# Substitutions in a nanobody against a Bradyrhizobium DUF465 protein

The target was a small DUF465 domain-containing protein from Bradyrhizobium, and the site lay along its helices.

Target sequence: MDRTMFQQHLAMAERHVALSEKHLLKQEALIAELDRDGHDTADAVELLATMRATQRLHLQDRDRLLTELER

Starting nanobody (VHH): EVQLVESGGGLVQPGRSLTLSCAASGFTVSSYIMGWYRQAPGKQRELVAAISLGGTAYADSVKGRFTISRDNAKNSIYLQMNSLRPEDTALYYCARIDVSADGGIHPYWGQGTQVTVSS

In silico complex, binder last:
């Protein structure tokens, strides 16, 4: 993978980190609202687990790309 | 057209192993987060494993037993399932896990392959 392709992947990873973190906060707020209103939260909690897993991957990808570009 | 075709499901005894395959077309698997989900009867689909350019993630219930992998030349992903248990019985889906413009998760699913773990 050449340097330009690493830079493009890094920009994408950084965008995904920021967007996914924002969406995580919205999902946590939704779950709190459903719980206060007495609604079932099981589906929303399962989605939150997926969002946390993918955010971890976005962070790992960003960190690896940064390391490759500093070489 | 995005297509995901799962294969490798079947009936197996507890403690045995099975390998699931997913052939993708219409996109390059290494450019996306790819994953395996499963849906047991009466339950919601849950993420089992995911793979990105530089990392993997697993549900706690399968850590140490399942391994996700990618073959870029075949444009495919795999799920190696070891030490299978009856609670692993489910319809297993290959997915491309997109991030929407607002940051949401939008999985694109295959048709699924059934895994049944029973004596």
């Amino acid at each position: 993978m050449d340097r330009t392709m690493f830079q493009q992947h890094l920009a994408m990873a950084e965008r995904h980190v920021a967007l996914s973190e924002k969406h995580l906060l919205k999902q946590e707020a939704l779950i709190a609202e459903l719980d206060r209103d007495g609604h079932d939260t099981a589906d929303a909690v399962e989605l939150l687990a997926t969002m946390r897993a993918t955010q971890r991957l976005h962070l790992q990808d960003r960190d690896r790309l940064l390391t490759e570009l500093e070489r | 057209e995005v297509q995901l075709v799962e294969s490798g499901g079947g009936l197996v005894q507890p403690g045995r192993s099975l390998t699931l395959s997913c052939a993708a077309s219409g996109f390059t698997v290494s450019s996306y987060i790819m994953g395996w989900y499963r849906q047991a009867p009466g339950k919601q689909r849950e993420l089992v494993a995911a793979i990105s350019l530089g990392g993997t993630a697993y549900a706690d219930s399968v850590k140490g037993r399942f391994t996700i992998s990618r073959d870029n030349a075949k444009n495919s992903i795999y799920l190696q399932m070891n030490s299978l248990r009856p609670e692993d019985t489910a319809l297993y889906y290959c997915a491309r896990i997109d991030v929407s413009a607002d940051g949401g998760i939008h999985p694109y699913w295959g048709q699924g392959t059934q895994v049944t773990v029973s004596s």

Numbering runs sequentially along each chain, not by an antibody scheme. Every structure, and whether a change helped or hurt binding, was predicted by computation and never checked experimentally.

In the starting model, the binder's I33 (CDR1), S52 and A57 (CDR2) gathered around target L57, while S52 and the G54 backbone hydrogen-bonded to target D61. In CDR3, V99 met target H16, and I105 lay against target T50, M51 and T54. Each step modified the running best, initially this design, and was compared with it.

## Step 1: I33->E and L53->H

The predicted effect of I33->E with L53->H was strongly negative. I33 had rested against target T54 and L57, while L53 in CDR2 only grazed target D61 and L65. The variant could not be placed reliably. A charge beside a leucine may have been costly, but neither substitution was isolated.

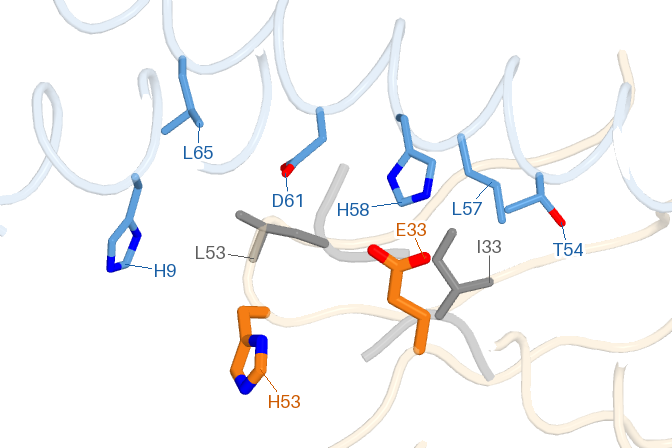
I33->E and L53->H near target T54, L57 and D61, with old side chains gray, new ones orange and target residues blue. Throughout, dashed lines are the polar contacts of just the one model drawn; the description keeps to bonds found in a majority of the models.

## Step 2: S52->A

With S52->A, the modelled interface deteriorated sharply. No trustworthy binding position emerged. Alanine lacks serine's hydroxyl, so losing the hydrogen bond to target D61 was a likely cause.

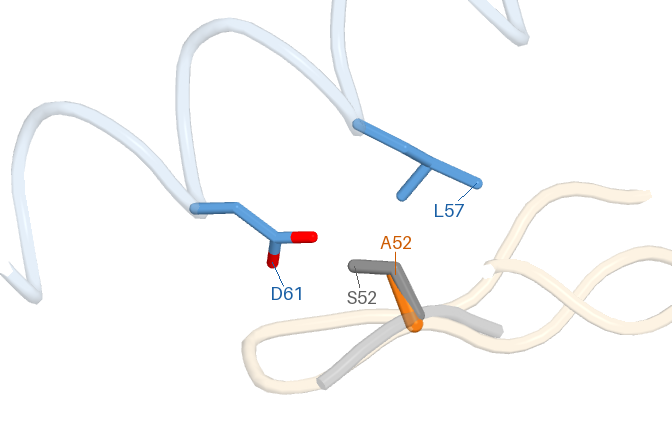
S52->A beside target L57 and D61.

## Step 3: A50->I, S52->N and I97->T

Together, A50->I, S52->N and I97->T had a negative predicted effect. Binder A50 (CDR2) and I97 (CDR3) had only brushed target L57 and T54, respectively. The longer asparagine may have fitted serine's place poorly, but the variant's placement was too uncertain to tell.

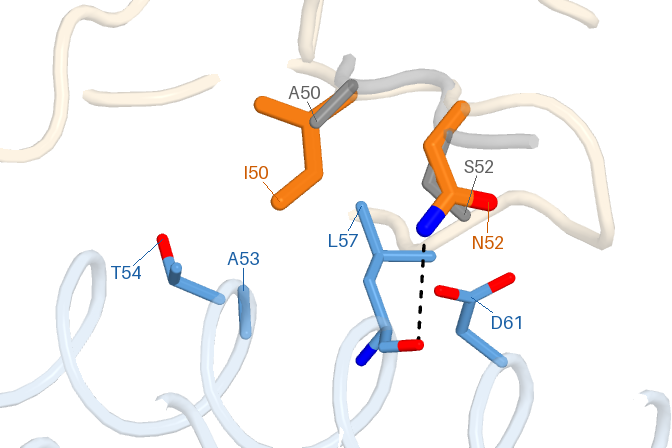
S52->N and A50->I with target A53, T54, L57 and D61.

## Step 4: G54->F, T56->Y and S100->T

The modelled interface improved greatly with G54->F, T56->Y and S100->T, and all three were carried forward. F54 kept the backbone hydrogen bond to target D61 and added contact with target R64 and L65. An aromatic ring suits both leucine and the hydrocarbon stem of arginine.

Y56 (CDR2) and T100 (CDR3) remained peripheral, while binder L53 gained contact with target M1 and H9. The changed contacts clustered in CDR2, although no single substitution could be credited.

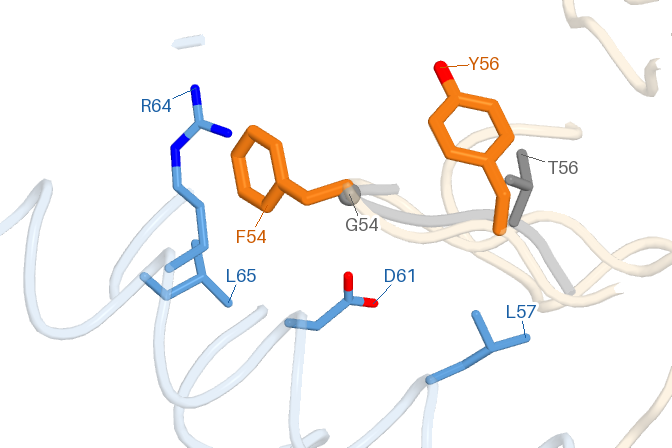
G54->F and T56->Y near target L57, D61, R64 and L65.

## Step 5: I33->P

I33->P had an essentially neutral predicted effect and was not kept. Isoleucine had contacted target T54, L57 and H58, whereas proline scarcely reached L57. The binder's backbone lost a hydrogen bond from L53 to target D61 but gained one between A101 and target R15, perhaps compensating.

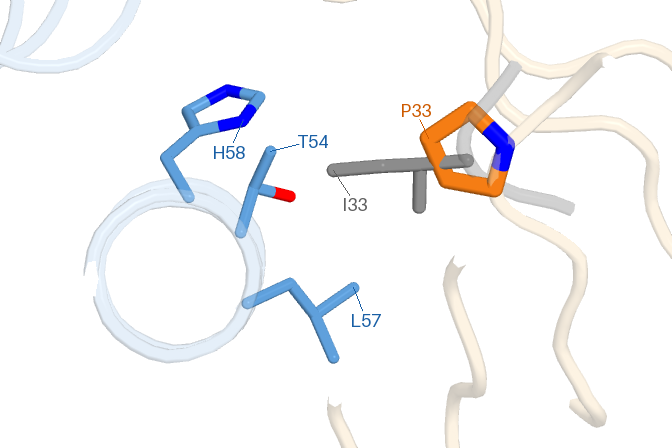
I33->P facing target T54, L57 and H58.

## Step 6: A50->I

After A50->I, the modelled interface was about as good as before, so alanine stayed. The larger side chain reached target A53 and L57, and framework Y37 hydrogen-bonded to target T50. However, binder L47 left target T50, and binder L53 lost its backbone bond to target D61. Gains and losses apparently cancelled.

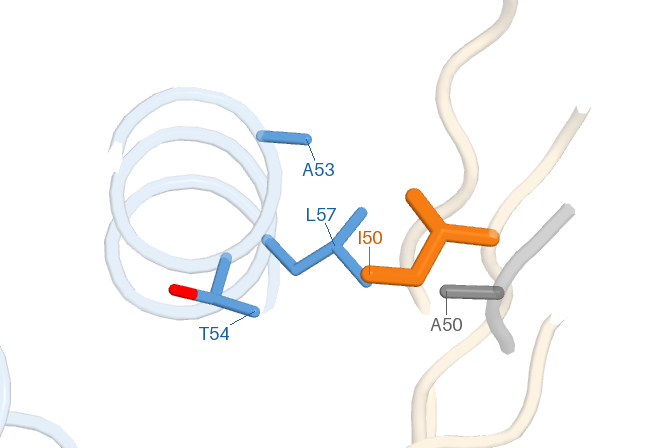
A50->I beside target A53, T54 and L57.

## Step 7: I51->L, S52->T and F54->L

Combining I51->L, S52->T and F54->L made the modelled interface deteriorate severely. L51 stayed marginal, T52 still bonded to target D61, and L54 still met target R64 and L65, so local contacts explained little. Farther away, binder I33 lost target L57 and binder L47 lost target T50, suggesting a shift in overall fit.

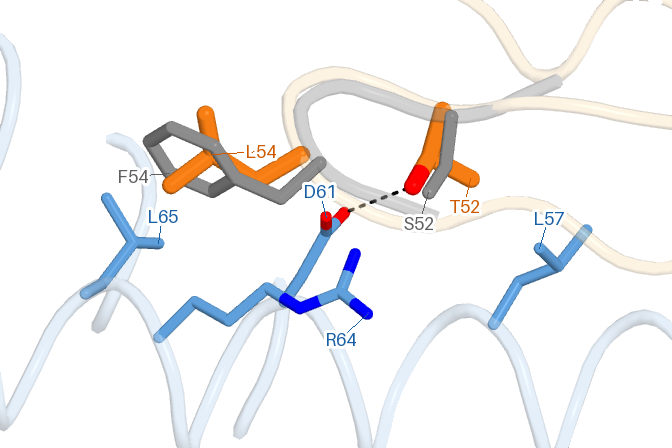
F54->L and S52->T with target L57, D61, R64 and L65.

## Step 8: L53->R

The predicted effect of L53->R was positive, making this variant the running best. Arginine retained leucine's contact with target H9 but gave up target M1 and the backbone bond to target D61. Framework Y37 gained a hydrogen bond to target T50. That bond had also appeared in step 6 without net benefit, so the reason remained unclear.

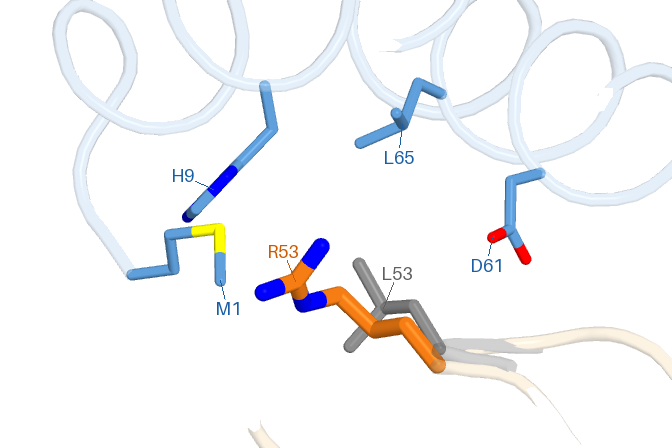
L53->R among target M1, H9, D61 and L65.

## Step 9: A57->D and I105->V

With A57->D and I105->V, the modelled interface improved, and both joined the running best. Binder D57 preserved contact with target A53 and L57 while forming a salt bridge to the positively charged target R56. V105, though smaller than isoleucine, held target T50, M51 and T54 and added target L47.

Nearby, binder I97 settled against target T50 and binder V99 against target H58. Charge pairing, a closer CDR3 fit or both could have been responsible.

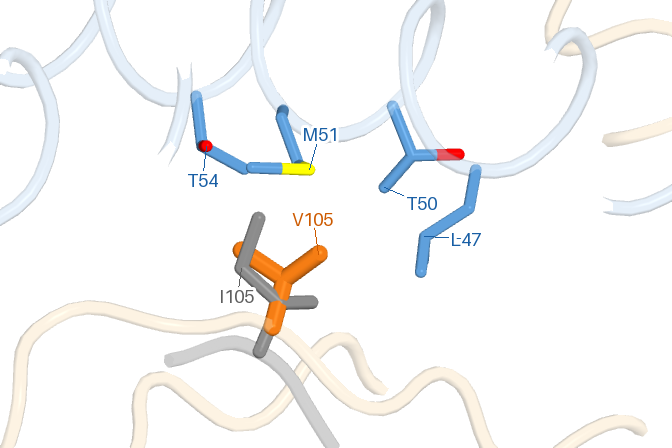
I105->V against target L47, T50, M51 and T54.

## Step 10: I33->P and Y56->T

Pairing I33->P with Y56->T had a large negative predicted effect. I33 had contacted target L57, and the Y56 backbone by now bonded to target Q60. The variant yielded no dependable complex. Proline had been tolerated in step 5, so losing tyrosine, the combination or the intervening substitutions may have mattered.

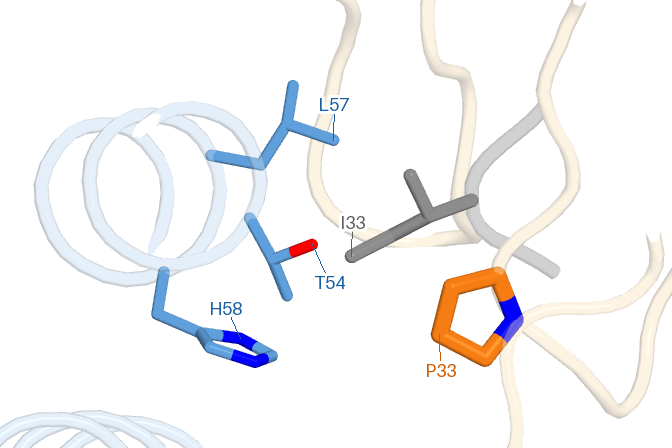
I33->P near target T54, L57 and H58.

## Step 11: G55->W

G55->W caused the modelled interface to deteriorate greatly. This CDR2 glycine had bonded to target D61 through its backbone, and the tryptophan variant found no convincing placement. A bulky ring probably obstructed that close approach or altered the loop's shape.

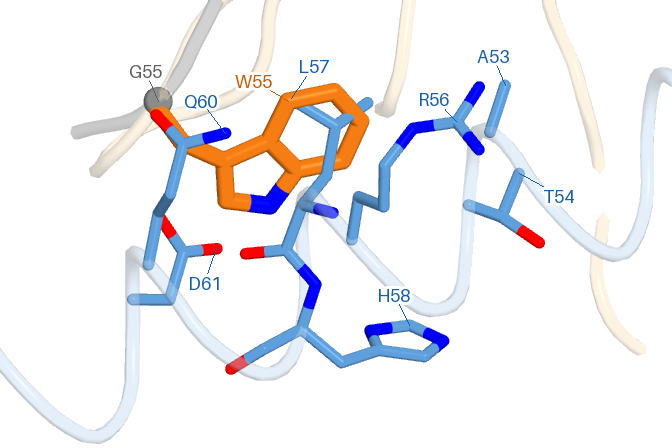
G55->W laid onto the earlier design's pose, near target L57, Q60 and D61.

## Step 12: G55->H

For G55->H, the predicted effect was strongly negative. Histidine contacted target Q60 and R64 and made its own hydrogen bond to target D61. Yet glycine's backbone bond disappeared, along with those from binder F54 to target D61 and binder Y56 to target Q60. As with tryptophan, added bulk seemed incompatible with the loop's close fit.

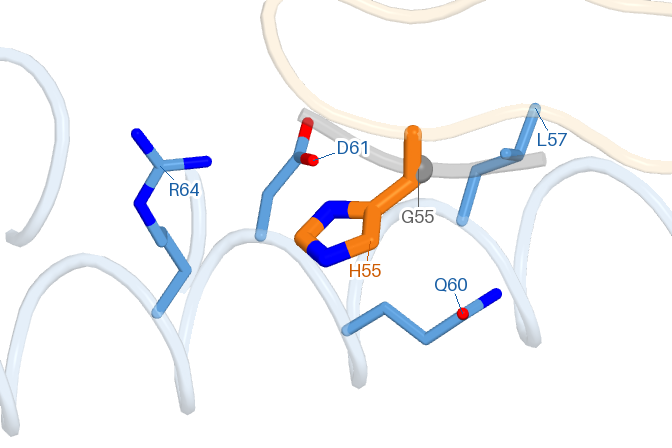
G55->H with target L57, Q60, D61 and R64.

## Step 13: V99->I

The modelled interface neither improved nor deteriorated appreciably with V99->I, and valine was retained. Isoleucine kept target H16 and H58 and also reached target T54. There appeared to be room for the extra carbon, but little reward.

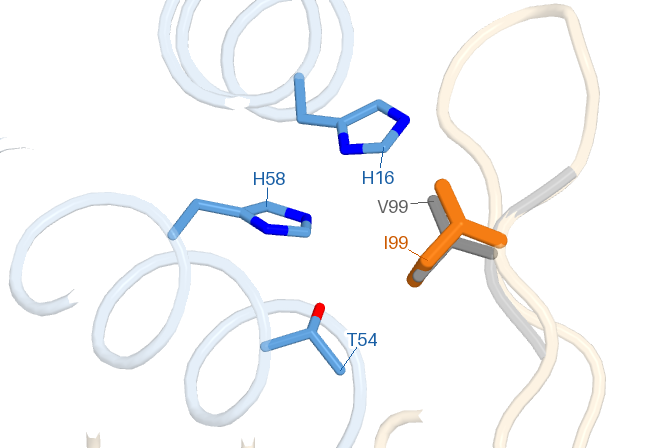
V99->I beside target H16, T54 and H58.

## Step 14: F54->Q and D57->Q

F54->Q and D57->Q together produced a strongly negative predicted effect. Q54 stayed against target D61 and R64 but lost target L65, and neutral Q57 touched target R56 without a salt bridge. Binder S52, Q54 and G55 all lacked the earlier hydrogen bonds to target D61. Removing the ring, the charge or both may have unseated CDR2.

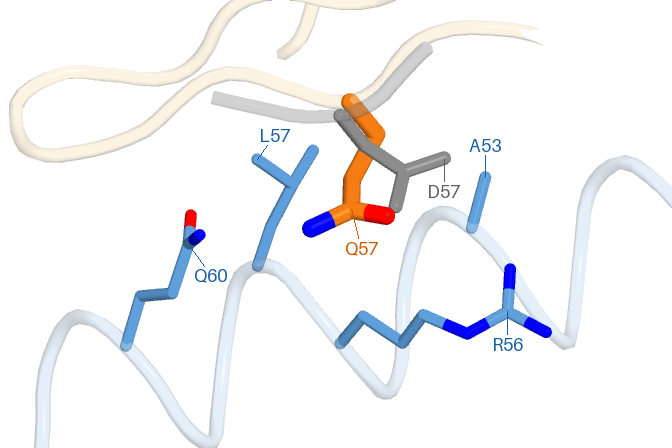
D57->Q near target A53, R56, L57 and Q60.

## Step 15: I33->Y and S52->M

The modelled interface deteriorated steeply under I33->Y and S52->M. Y33 spread across target T54, L57 and H58, hydrogen-bonding to the histidine, and binder R53 formed a salt bridge with target D61. M52 still met target L57, but binder positions 52, 54 and 55 no longer hydrogen-bonded to D61. The new contacts apparently could not replace that network.

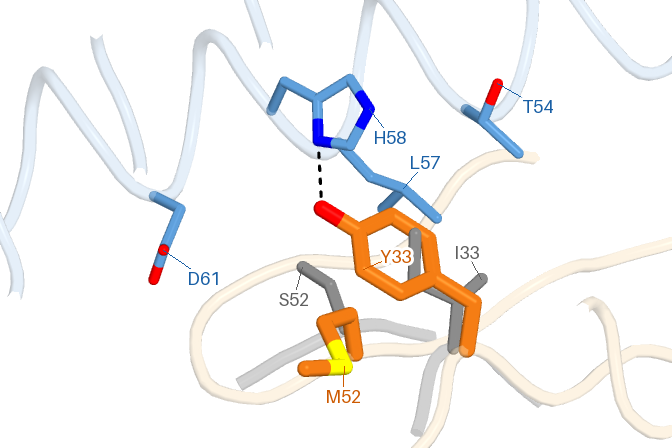
I33->Y and S52->M with target T54, L57, H58 and D61.

## Step 16: S52->V

On its own, S52->V had a large negative predicted effect. Valine touched target L57 and D61 but offered the carboxylate no hydrogen bond, and binder G55 lost its bond there too. Binder I33 and D57 also parted from target L57 and A53, respectively. Together with S52->A, this suggested that the hydroxyl helped seat the loop.

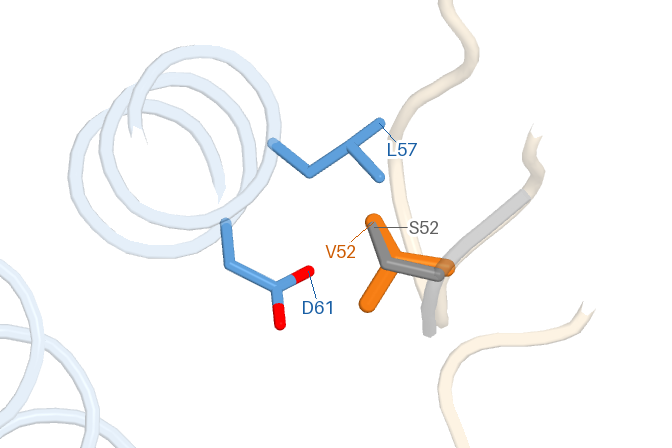
S52->V beside target L57 and D61.

## Step 17: F54->G, D102->S and P107->V

The predicted effect of F54->G, D102->S and P107->V was negative. Glycine gave up the ring's packing against target D61, R64 and L65. In CDR3, D102 had held target H23 through backbone and side-chain hydrogen bonds, whereas serine merely skimmed it. V107 brushed target T50, while proline had made no lasting contact. Either the ring or the aspartate could have been the costly loss.

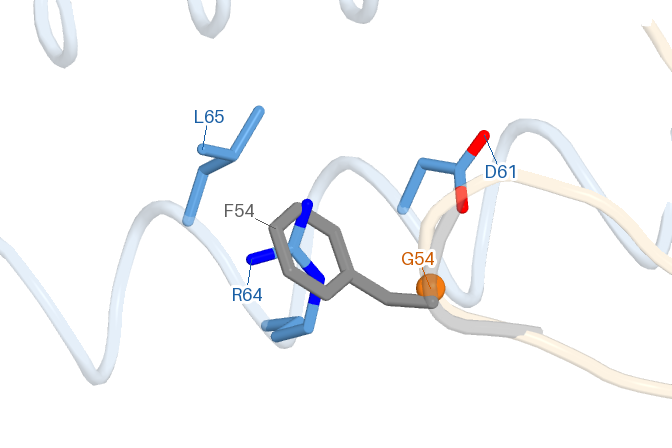
F54->G near target D61, R64 and L65.

## Step 18: I97->G

With I97->G, the modelled interface deteriorated severely. Isoleucine had leaned against target T50, and the variant's position could not be established. Glycine may have left a cavity or loosened the base of CDR3.

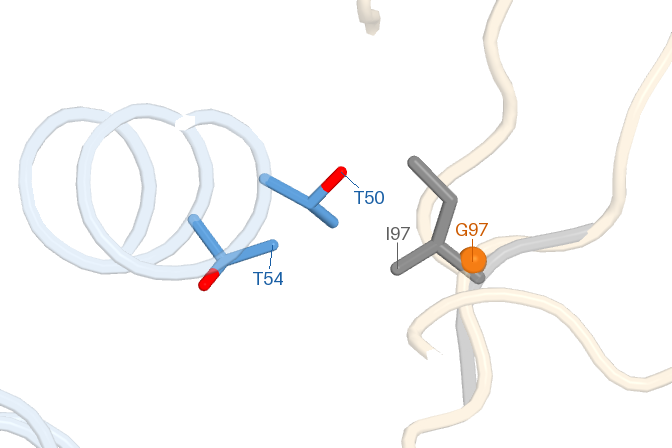
I97->G laid onto the earlier design's pose, with target T50 and T54.

## The resulting design

The overall best was the design from step 9, carrying L53->R, G54->F, T56->Y, A57->D, S100->T and I105->V. Its interface was modelled with confidence and had improved greatly over the start.

Final sequence: EVQLVESGGGLVQPGRSLTLSCAASGFTVSSYIMGWYRQAPGKQRELVAAISRFGYDYADSVKGRFTISRDNAKNSIYLQMNSLRPEDTALYYCARIDVTADGGVHPYWGQGTQVTVSS

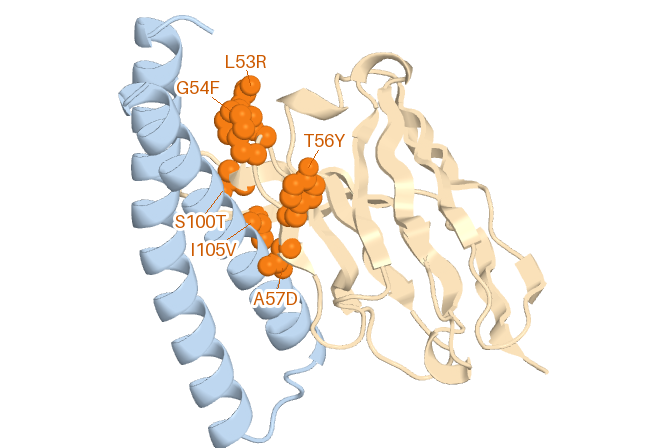
The whole final complex, with the target pale blue, the binder pale orange and side chains that differ from the start as orange spheres.

## What the predictions favored

Above all, the predictions favored a CDR2 loop fitted around target D61, with serine at 52, glycine at 55 and backbone hydrogen bonds from 54 and 55. Arginine at 53, beside target H9, did better than leucine. The preferred design also had an aromatic residue at 54 against target R64 and L65, and an acidic one at 57 facing target R56, though both were tested only in combinations.

In CDR3, aliphatic I97, V99 and V105 covered the target's helical surface, and D102 bonded to target H23. Binder I33 met target L57, while framework Y37 and Q44 bonded to target T50 and E46, respectively.

The models argued against nonpolar replacements at binder position 52, bulk at 55 and removal of the side chain at 97. Extra contacts were not expected to pay off when they came at the cost of the hydrogen-bond network around target D61.